# Shaping a nanobody against the toxin RelE

The target is RelE, an addiction module toxin from the Bacteroidota/Chlorobiota group, and the binder is a 122-residue nanobody. All structures and binding effects here are computed rather than measured.

Target sequence: MGHGRKPLYFHPSCEKDYKALSDDVQADAGYNLDLVQQGKAPEVSFGPLHSLGSGVMELRLDEDTDTYRVVYVAKFSEAVFVLDAFKKKSPTGSRFPKNITERIRQRYEQARRMNEQLSK

Starting nanobody: QVQLVESGGGSVQAGGSLRLSCAASGSISSFLTVGWYRQAPGKQRELVAAILVADIIQYADFVKGRFTISRDNAKNTVYLQMNSLKPEDTAVYYCKASKTLSLYFPSEYDYWGQGTQVTVSS

Predicted starting complex, target first:
């Protein structure tokens, strides 16, 4: 019934953080993640984060004066995985803190393992 | 059609231990998540611990190393070892199995046990 539309899964360490975002940010992120599930490009600002894992992407979301990042991977065969969701400390800076990049890399590898098990 | 039956609840003094068991009527390895939630009077049900596919384990922050989740696929049973119990751990503990990876969003593919009471007295 949903041919060509991948399910959306949150890494368990990320799901709580995503649910804690405001309703408006969740709705904006959800709309764009649904486009990604369909294989379409997001309508908000987005881009690759190649150093964090092959196919890792970020959505760049705004609410009032705050900016948020939703980090995901869509290249896996079984699902789109959300790896992180957080408020960016410096809206104009391009660099994530080392603790954030390290946790995203770890979650990427866990998502790859989950995807491998789902494909069996 | 899956039935989950919790056991091992009861009353214990603060600092004590309990081991909860959740027996499933079918293979627990067929689920993407299995885990434990709890609900105290007047509070919302909250995650305690879960095992996800690829043996990824998630604990709630309040656990702080006091509880350990495990499973035995041959026995179709999920366990929660609870050590260093505190009065605030008093709640009904529920076993959950789900065909989704979501821990915090409800799904029609969530299966719940009937719960087992844990009471911790000071």
């Amino acid at each position: 019934m949903g041919h060509g539309r991948k399910p959306l899964y949150f890494h368990p360490s990320c799901e709580k953080d995503y649910k804690a975002l405001s309703d408006d940010v969740q709705a904006d992120a959800g709309y764009n993640l649904d486009l990604v599930q369909q294989g379409k490009a997001p309508e908000v600002s987005f881009g690759p984060l190649h150093s964090l894992g092959s196919g890792v992407m970020e959505l760049r979301l705004d609410e009032d004066t705050d900016t948020y990042r939703v980090v995901y991977v869509a290249k896996f065969s079984e699902a789109v995985f959300v790896l992180d969701a957080f408020k960016k400390k410096s809206p104009t800076g391009s660099r994530f803190p080392k603790n954030i990049t390290e946790r995203i890399r770890q979650r990427y590898e866990q998502a790859r393992r989950m995807n491998e098990q789902l494909s069996k | 059609q899956v039935q989950l039956v919790e056991s091992g609840g009861g009353s214990v003094q603060a600092g004590g231990s309990l081991r909860l068991s959740c027996a499933a009527s079918g293979s627990i390895s067929s689920f993407l998540t299995v885990g434990w939630y709890r609900q105290a009077p007047g509070k919302q049900r909250e995650l305690v611990a879960a095992i996800l596919v690829a043996d990824i384990i998630q604990y709630a922050d309040f656990v702080k190393g006091r509880f350990t989740i495990s499973r035995d696929n041959a026995k179709n049973t999920v366990y929660l070892q609870m050590n260093s119990l505190k009065p605030e751990d008093t709640a009904v503990y529920y076993c959950k199995a789900s065909k989704t990876l979501s821990l915090y969003f409800p799904s029609e593919y969530d299966y719940w046990g009937q719960g087992t009471q844990v009471t911790v007295s000071s």

Numbering runs sequentially along each chain, without an antibody scheme. The site on RelE is mostly helical. One part includes Pro12, Glu15, Lys16, Tyr18, Lys19 and Gln26, with Tyr9 on a neighbouring strand. The other comprises Gln110, Arg113, Met114, Gln117 and Leu118. The nanobody meets them mainly through its CDR2 and CDR3 loops. Each variant is made from the best design so far, called the working design, and compared with it.

## 1. I56F

In the I56F variant, the binder's predicted hold on the target is about the same. Ile56 in CDR2 rests against target Gln110 and Met114. The larger phenylalanine keeps both and reaches target His11 and Pro12, but binder Ala54 loses its backbone hydrogen bond to target Arg113. Gain and loss may cancel, and the replacement is not kept.

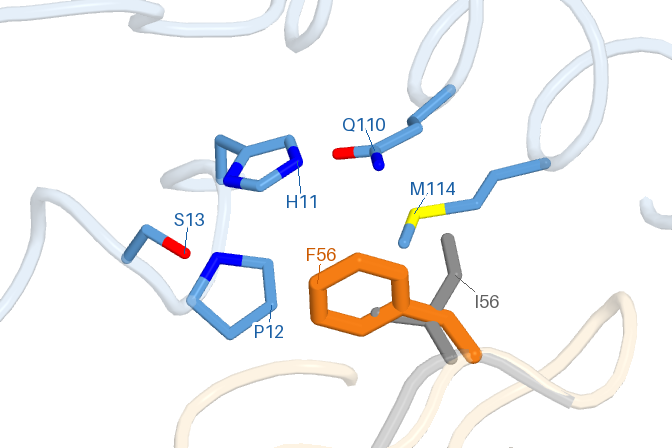
I56F beside target His11, Pro12, Gln110 and Met114, with the old side chain gray, the new one orange and target residues blue. These views use one predicted model apiece and draw its polar contacts as dashes; the text counts only contacts that most of the models share.

## 2. A54G

When A54G is introduced, predicted binding is essentially unchanged. Ala54 in CDR2 touches target Arg113 and Met114 and makes the backbone bond to Arg113, whereas glycine only grazes Arg113 and Gln117. Other contacts rearrange, with binder Leu52 now reaching target Met114. The alanine's contacts thus seem dispensable, though the starting sequence remains the working design.

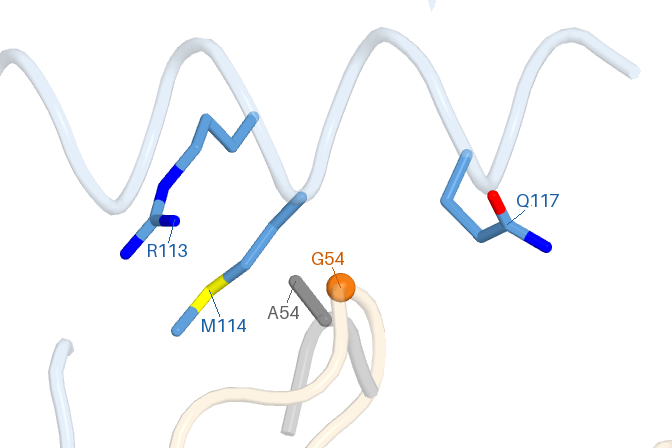
A54G beside target Arg113, Met114 and Gln117.

## 3. S102A/F105Y

For S102A/F105Y, computed affinity improves on the working design. In CDR3, Ser102 gives up its hydrogen bond to target Glu15 on becoming alanine. Binder Phe105 lies against target Glu15 and Lys19; tyrosine keeps these, adds Phe10 and Tyr18, and hydrogen-bonds to Gln26 and, through its backbone, to Glu15.

Tyrosine offers the same ring with a polar tip, which plausibly suits this partly polar surface, although neither replacement is tested alone. Both are carried forward.

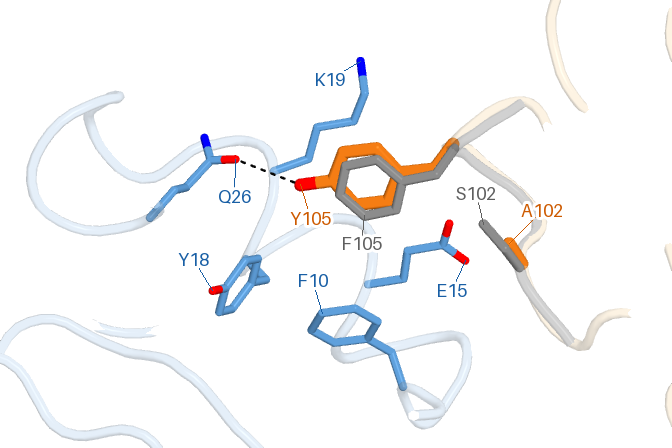
S102A/F105Y with target Phe10, Glu15, Tyr18, Lys19 and Gln26.

## 4. L32N/V53I/L103E/Y104H

The complex bearing L32N/V53I/L103E/Y104H is predicted to be far looser. It has no reliable modelled arrangement, so only the old contacts can guide us. Leu32 in CDR1 and Val53 in CDR2 meet the target helix carrying Met114 and Leu118, while Leu103 and Tyr104 in CDR3 cover target Pro12, Glu15 and Lys16. A glutamate near Glu15 could be repelled, but any of the replacements may contribute. None is kept.

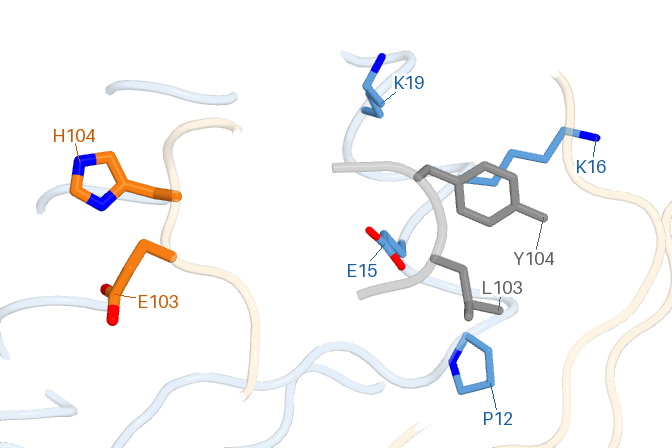
L103E and Y104H laid onto the earlier design's pose, near target Pro12, Glu15, Lys16 and Lys19.

## 5. L32Y/Q58T/L101V/Y104N

In the L32Y/Q58T/L101V/Y104N variant, the predicted hold is far weaker. Beforehand, binder Leu32 touches target Leu118, binder Gln58 meets Pro12 and Ser13, binder Leu101 meets Tyr9, and binder Tyr104 lies along Glu15 and Lys16. Shortening the last three side chains might leave gaps, but the variant cannot be placed with confidence and the cause stays open. The working design stands.

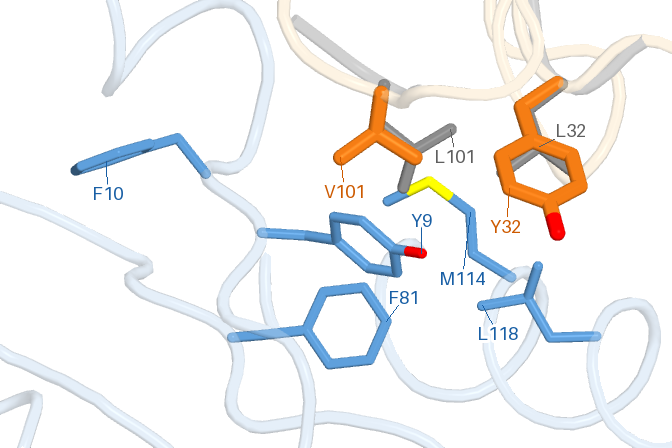
L32Y and L101V laid onto the earlier design's pose, near target Tyr9, Phe81, Met114 and Leu118.

## 6. L103I

When L103I is introduced, predicted binding is greatly weakened. Binder Leu103 sits against target Pro12 while its backbone hydrogen-bonds to Glu15; with isoleucine, no dependable pose emerges. The two side chains are isomers, but isoleucine branches at the beta carbon, next to the backbone. That bulk may disturb the loop's approach to Glu15, suggesting that shape matters here as well as hydrophobicity. Leucine stays.

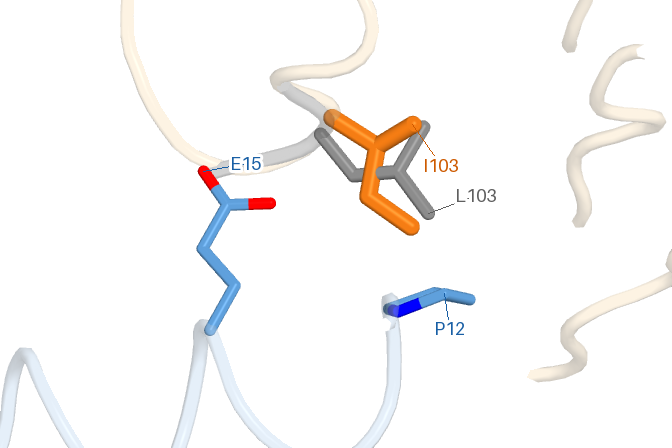
L103I laid onto the earlier design's pose, beside target Pro12 and Glu15.

## 7. L101M/L103T

For L101M/L103T, computed affinity falls far below the working design's. These CDR3 leucines contact target Tyr9 and Pro12 respectively, and the placement of their replacements is uncertain. Methionine is longer and more flexible, while threonine is small, polar and beta-branched. The previous variant makes losing Leu103 a reasonable suspect, without clearing the methionine. Both are dropped.

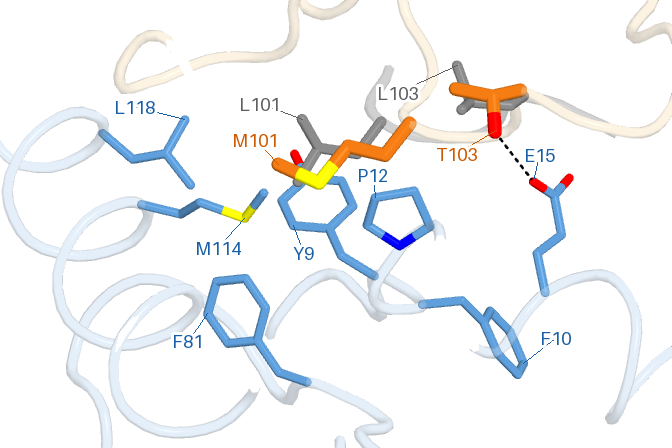
L101M/L103T with target Tyr9, Pro12, Glu15 and Met114.

## 8. A102F/Y104P

With A102F/Y104P, the complex is expected to be far looser. Binder Ala102 only brushes target Glu15, whereas binder Tyr104 bonds to it through the backbone and also touches target Lys16. Proline lacks an amide hydrogen and restricts the backbone, and phenylalanine may crowd the loop. Without a trustworthy pose these remain inferences, and neither replacement is kept.

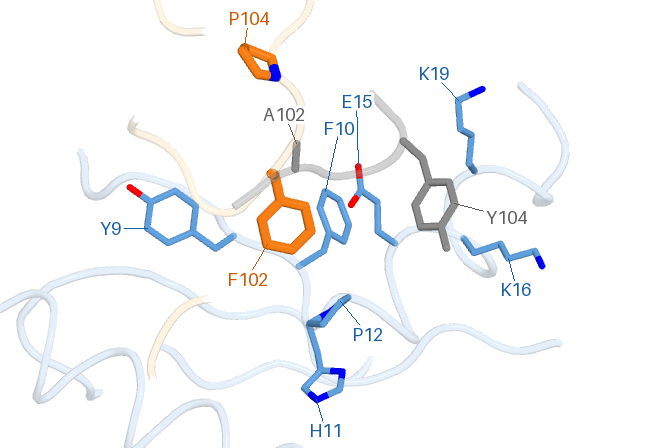
A102F/Y104P laid onto the earlier design's pose, near target Tyr9, Pro12, Glu15 and Lys16.

## 9. L52I/A54P/I56L/Y105E

In the L52I/A54P/I56L/Y105E variant, the modelled hold is far weaker, and no clear binding arrangement appears. The original CDR2 residues contact target Pro12, Gln110, Arg113 and Met114, and proline could distort that loop. In CDR3, Y105E exchanges a well-connected ring for a negative charge near target Glu15. These effects cannot be separated, and the working design is retained.

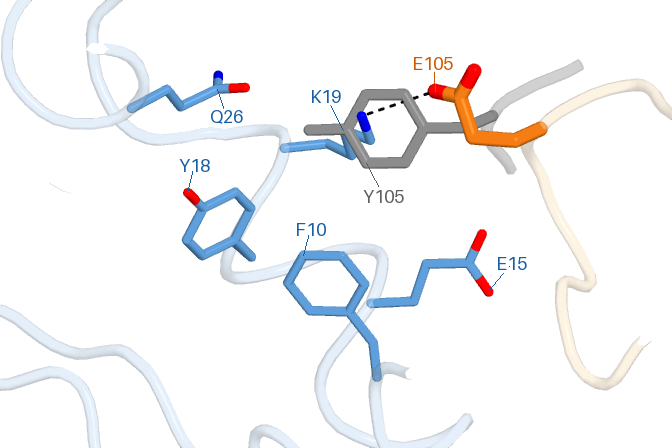
Y105E with target Phe10, Glu15, Tyr18, Lys19 and Gln26.

## 10. Q58F

When Q58F is introduced, predicted binding improves. Gln58 in CDR2 touches target Pro12 and hydrogen-bonds to Ser13; phenylalanine keeps only the proline contact. Elsewhere, binder Leu32 moves from target Leu118 to Tyr9, binder Val53 and Leu101 gain target Leu118 and Pro12 respectively, and binder Tyr105 loses its bond to target Gln26.

Aromatic rings often sit well against proline, so better nonpolar contact may outweigh the lost hydrogen bonds. Q58F joins the working design.

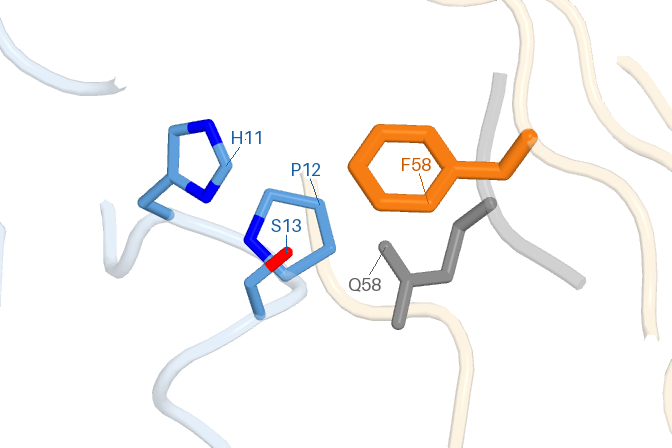
Q58F beside target His11, Pro12 and Ser13.

## 11. L32K/V53L/D55E/I56F

For L32K/V53L/D55E/I56F, computed affinity rises above the working design's. Binder Leu53 keeps valine's contacts with target Met114, Gln117 and Leu118. Binder Phe56 meets target Arg113 and Met114, where isoleucine met Gln110 and Met114. The new Lys32 only skims target Tyr9 and Leu118, as Glu55 does Gln117. Binder Ala54 loses its contacts, while Tyr105 regains its bond to target Gln26.

Larger nonpolar side chains may cover the Met114 helix better. Yet I56F alone was neutral in an earlier background, and no single replacement can take the credit. All four are carried forward.

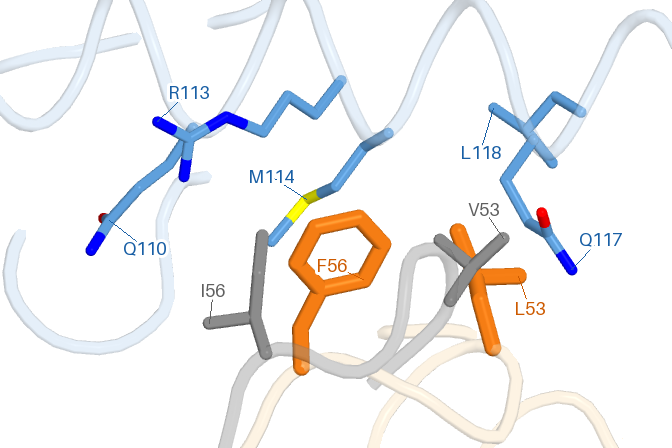
V53L and I56F with target Gln110, Arg113, Met114, Gln117 and Leu118.

## 12. L101I/L103V

The complex bearing L101I/L103V is predicted to be far looser, and the binder shifts position. Its Ile101 keeps target Tyr9 and adds Leu118. Its Val103 leaves target Pro12 and Glu15 for Phe10 and a backbone-to-backbone hydrogen bond with Leu8, while binder Tyr104 loses target Glu15 and Lys16. This again fits a need for leucine's shape at binder position 103, though both replacements may matter. Neither is kept.

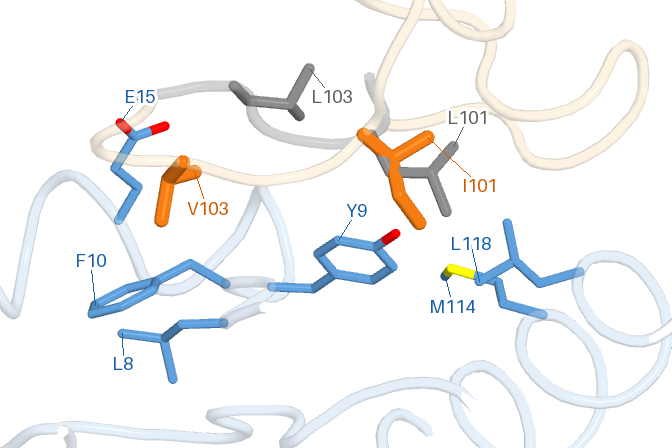
L101I/L103V with the old binder laid onto the new pose, near target Leu8, Tyr9, Phe10, Glu15 and Leu118.

## 13. L101F

In the L101F variant, the predicted hold is weaker. Binder Leu101 contacts target Tyr9, and phenylalanine keeps that contact while adding target Leu118. The contacts do not explain the decline, though the rigid ring may fit less comfortably. Leu101 stays.

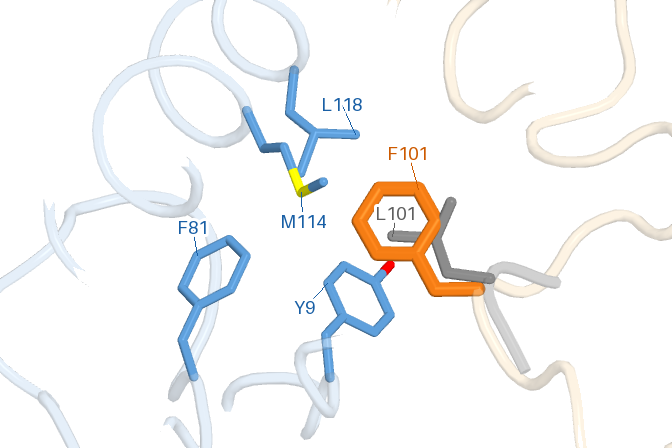
L101F among target Tyr9, Phe81, Met114 and Leu118.

## 14. F58H/Y104N

When F58H/Y104N is introduced, predicted binding is weakened. Binder Phe58 by now touches target Pro12 and Met114; the more polar histidine meets Pro12 and Ser13. Binder Asn104 keeps target Glu15 and adds hydrogen bonds to Lys19 and the Pro12 backbone, but loses tyrosine's contact with Lys16. Neighbouring Tyr105 loses target Tyr18 and its backbone bond to Glu15. New contacts here and elsewhere apparently fail to repay these losses, and the pair is dropped.

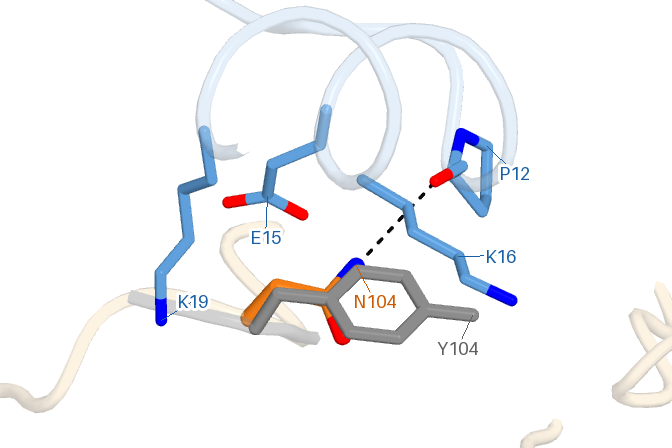
Y104N beside target Pro12, Glu15, Lys16 and Lys19.

## 15. Y105S

For Y105S, computed affinity declines sharply. Binder Ser105 retains the backbone bond to target Glu15 and adds a side-chain bond to it. It cannot, however, reproduce tyrosine's spread across target Glu15, Tyr18 and Lys19, or reach Gln26. This lone replacement suggests that the large side chain contributes much beyond its backbone bond, and Tyr105 stays.

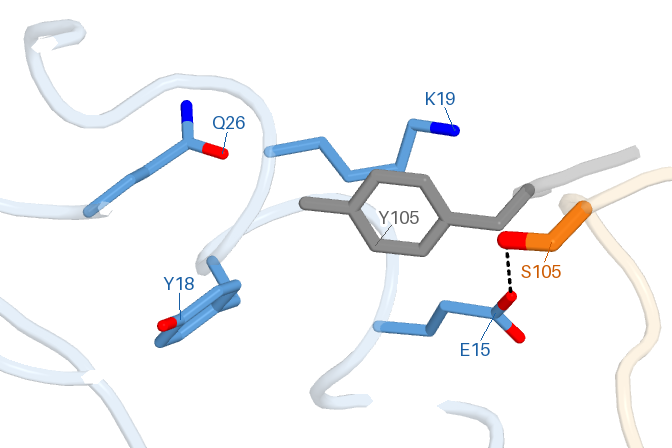
Y105S with target Glu15, Tyr18, Lys19 and Gln26.

## What RelE wants from a binder

The best design overall is variant 11, which carries L32K/V53L/D55E/I56F/Q58F/S102A/F105Y. It is predicted to bind far better than the start, with a confidently modelled interface.

Final nanobody: QVQLVESGGGSVQAGGSLRLSCAASGSISSFKTVGWYRQAPGKQRELVAAILLAEFIFYADFVKGRFTISRDNAKNTVYLQMNSLKPEDTAVYYCKASKTLALYYPSEYDYWGQGTQVTVSS

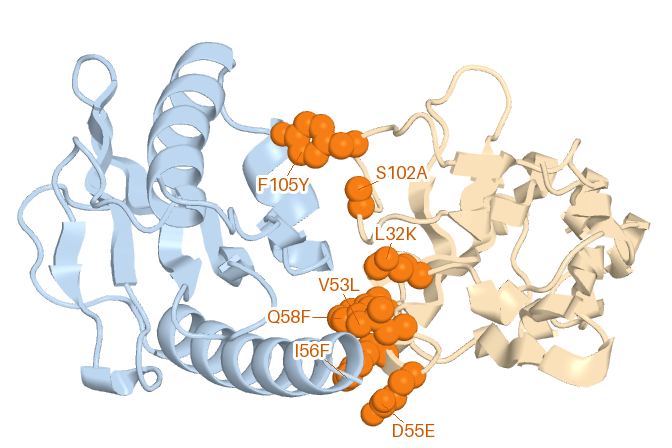
The final complex, with the target pale blue, the binder pale orange and side chains that differ from the start as orange spheres.

The predictions favor a CDR3 whose Leu103, Tyr104 and Tyr105 hydrogen-bond through their backbone to target Glu15. Single replacements support leucine at 103 against target Pro12, tyrosine at 105 reaching target Tyr18, Lys19 and Gln26, and leucine over phenylalanine at 101 beside target Tyr9. Binder Tyr104 also appears worth keeping, although it is only ever replaced alongside other residues.

In CDR2, they favor nonpolar coverage of target Pro12 and the Met114 helix, most clearly by Phe58, with Leu53 and Phe56 supported as part of a group. They disfavor beta-branched residues at binder position 103, loss of the ring at 105, and trading broad aromatic contact for small polar side chains, even when those add hydrogen bonds.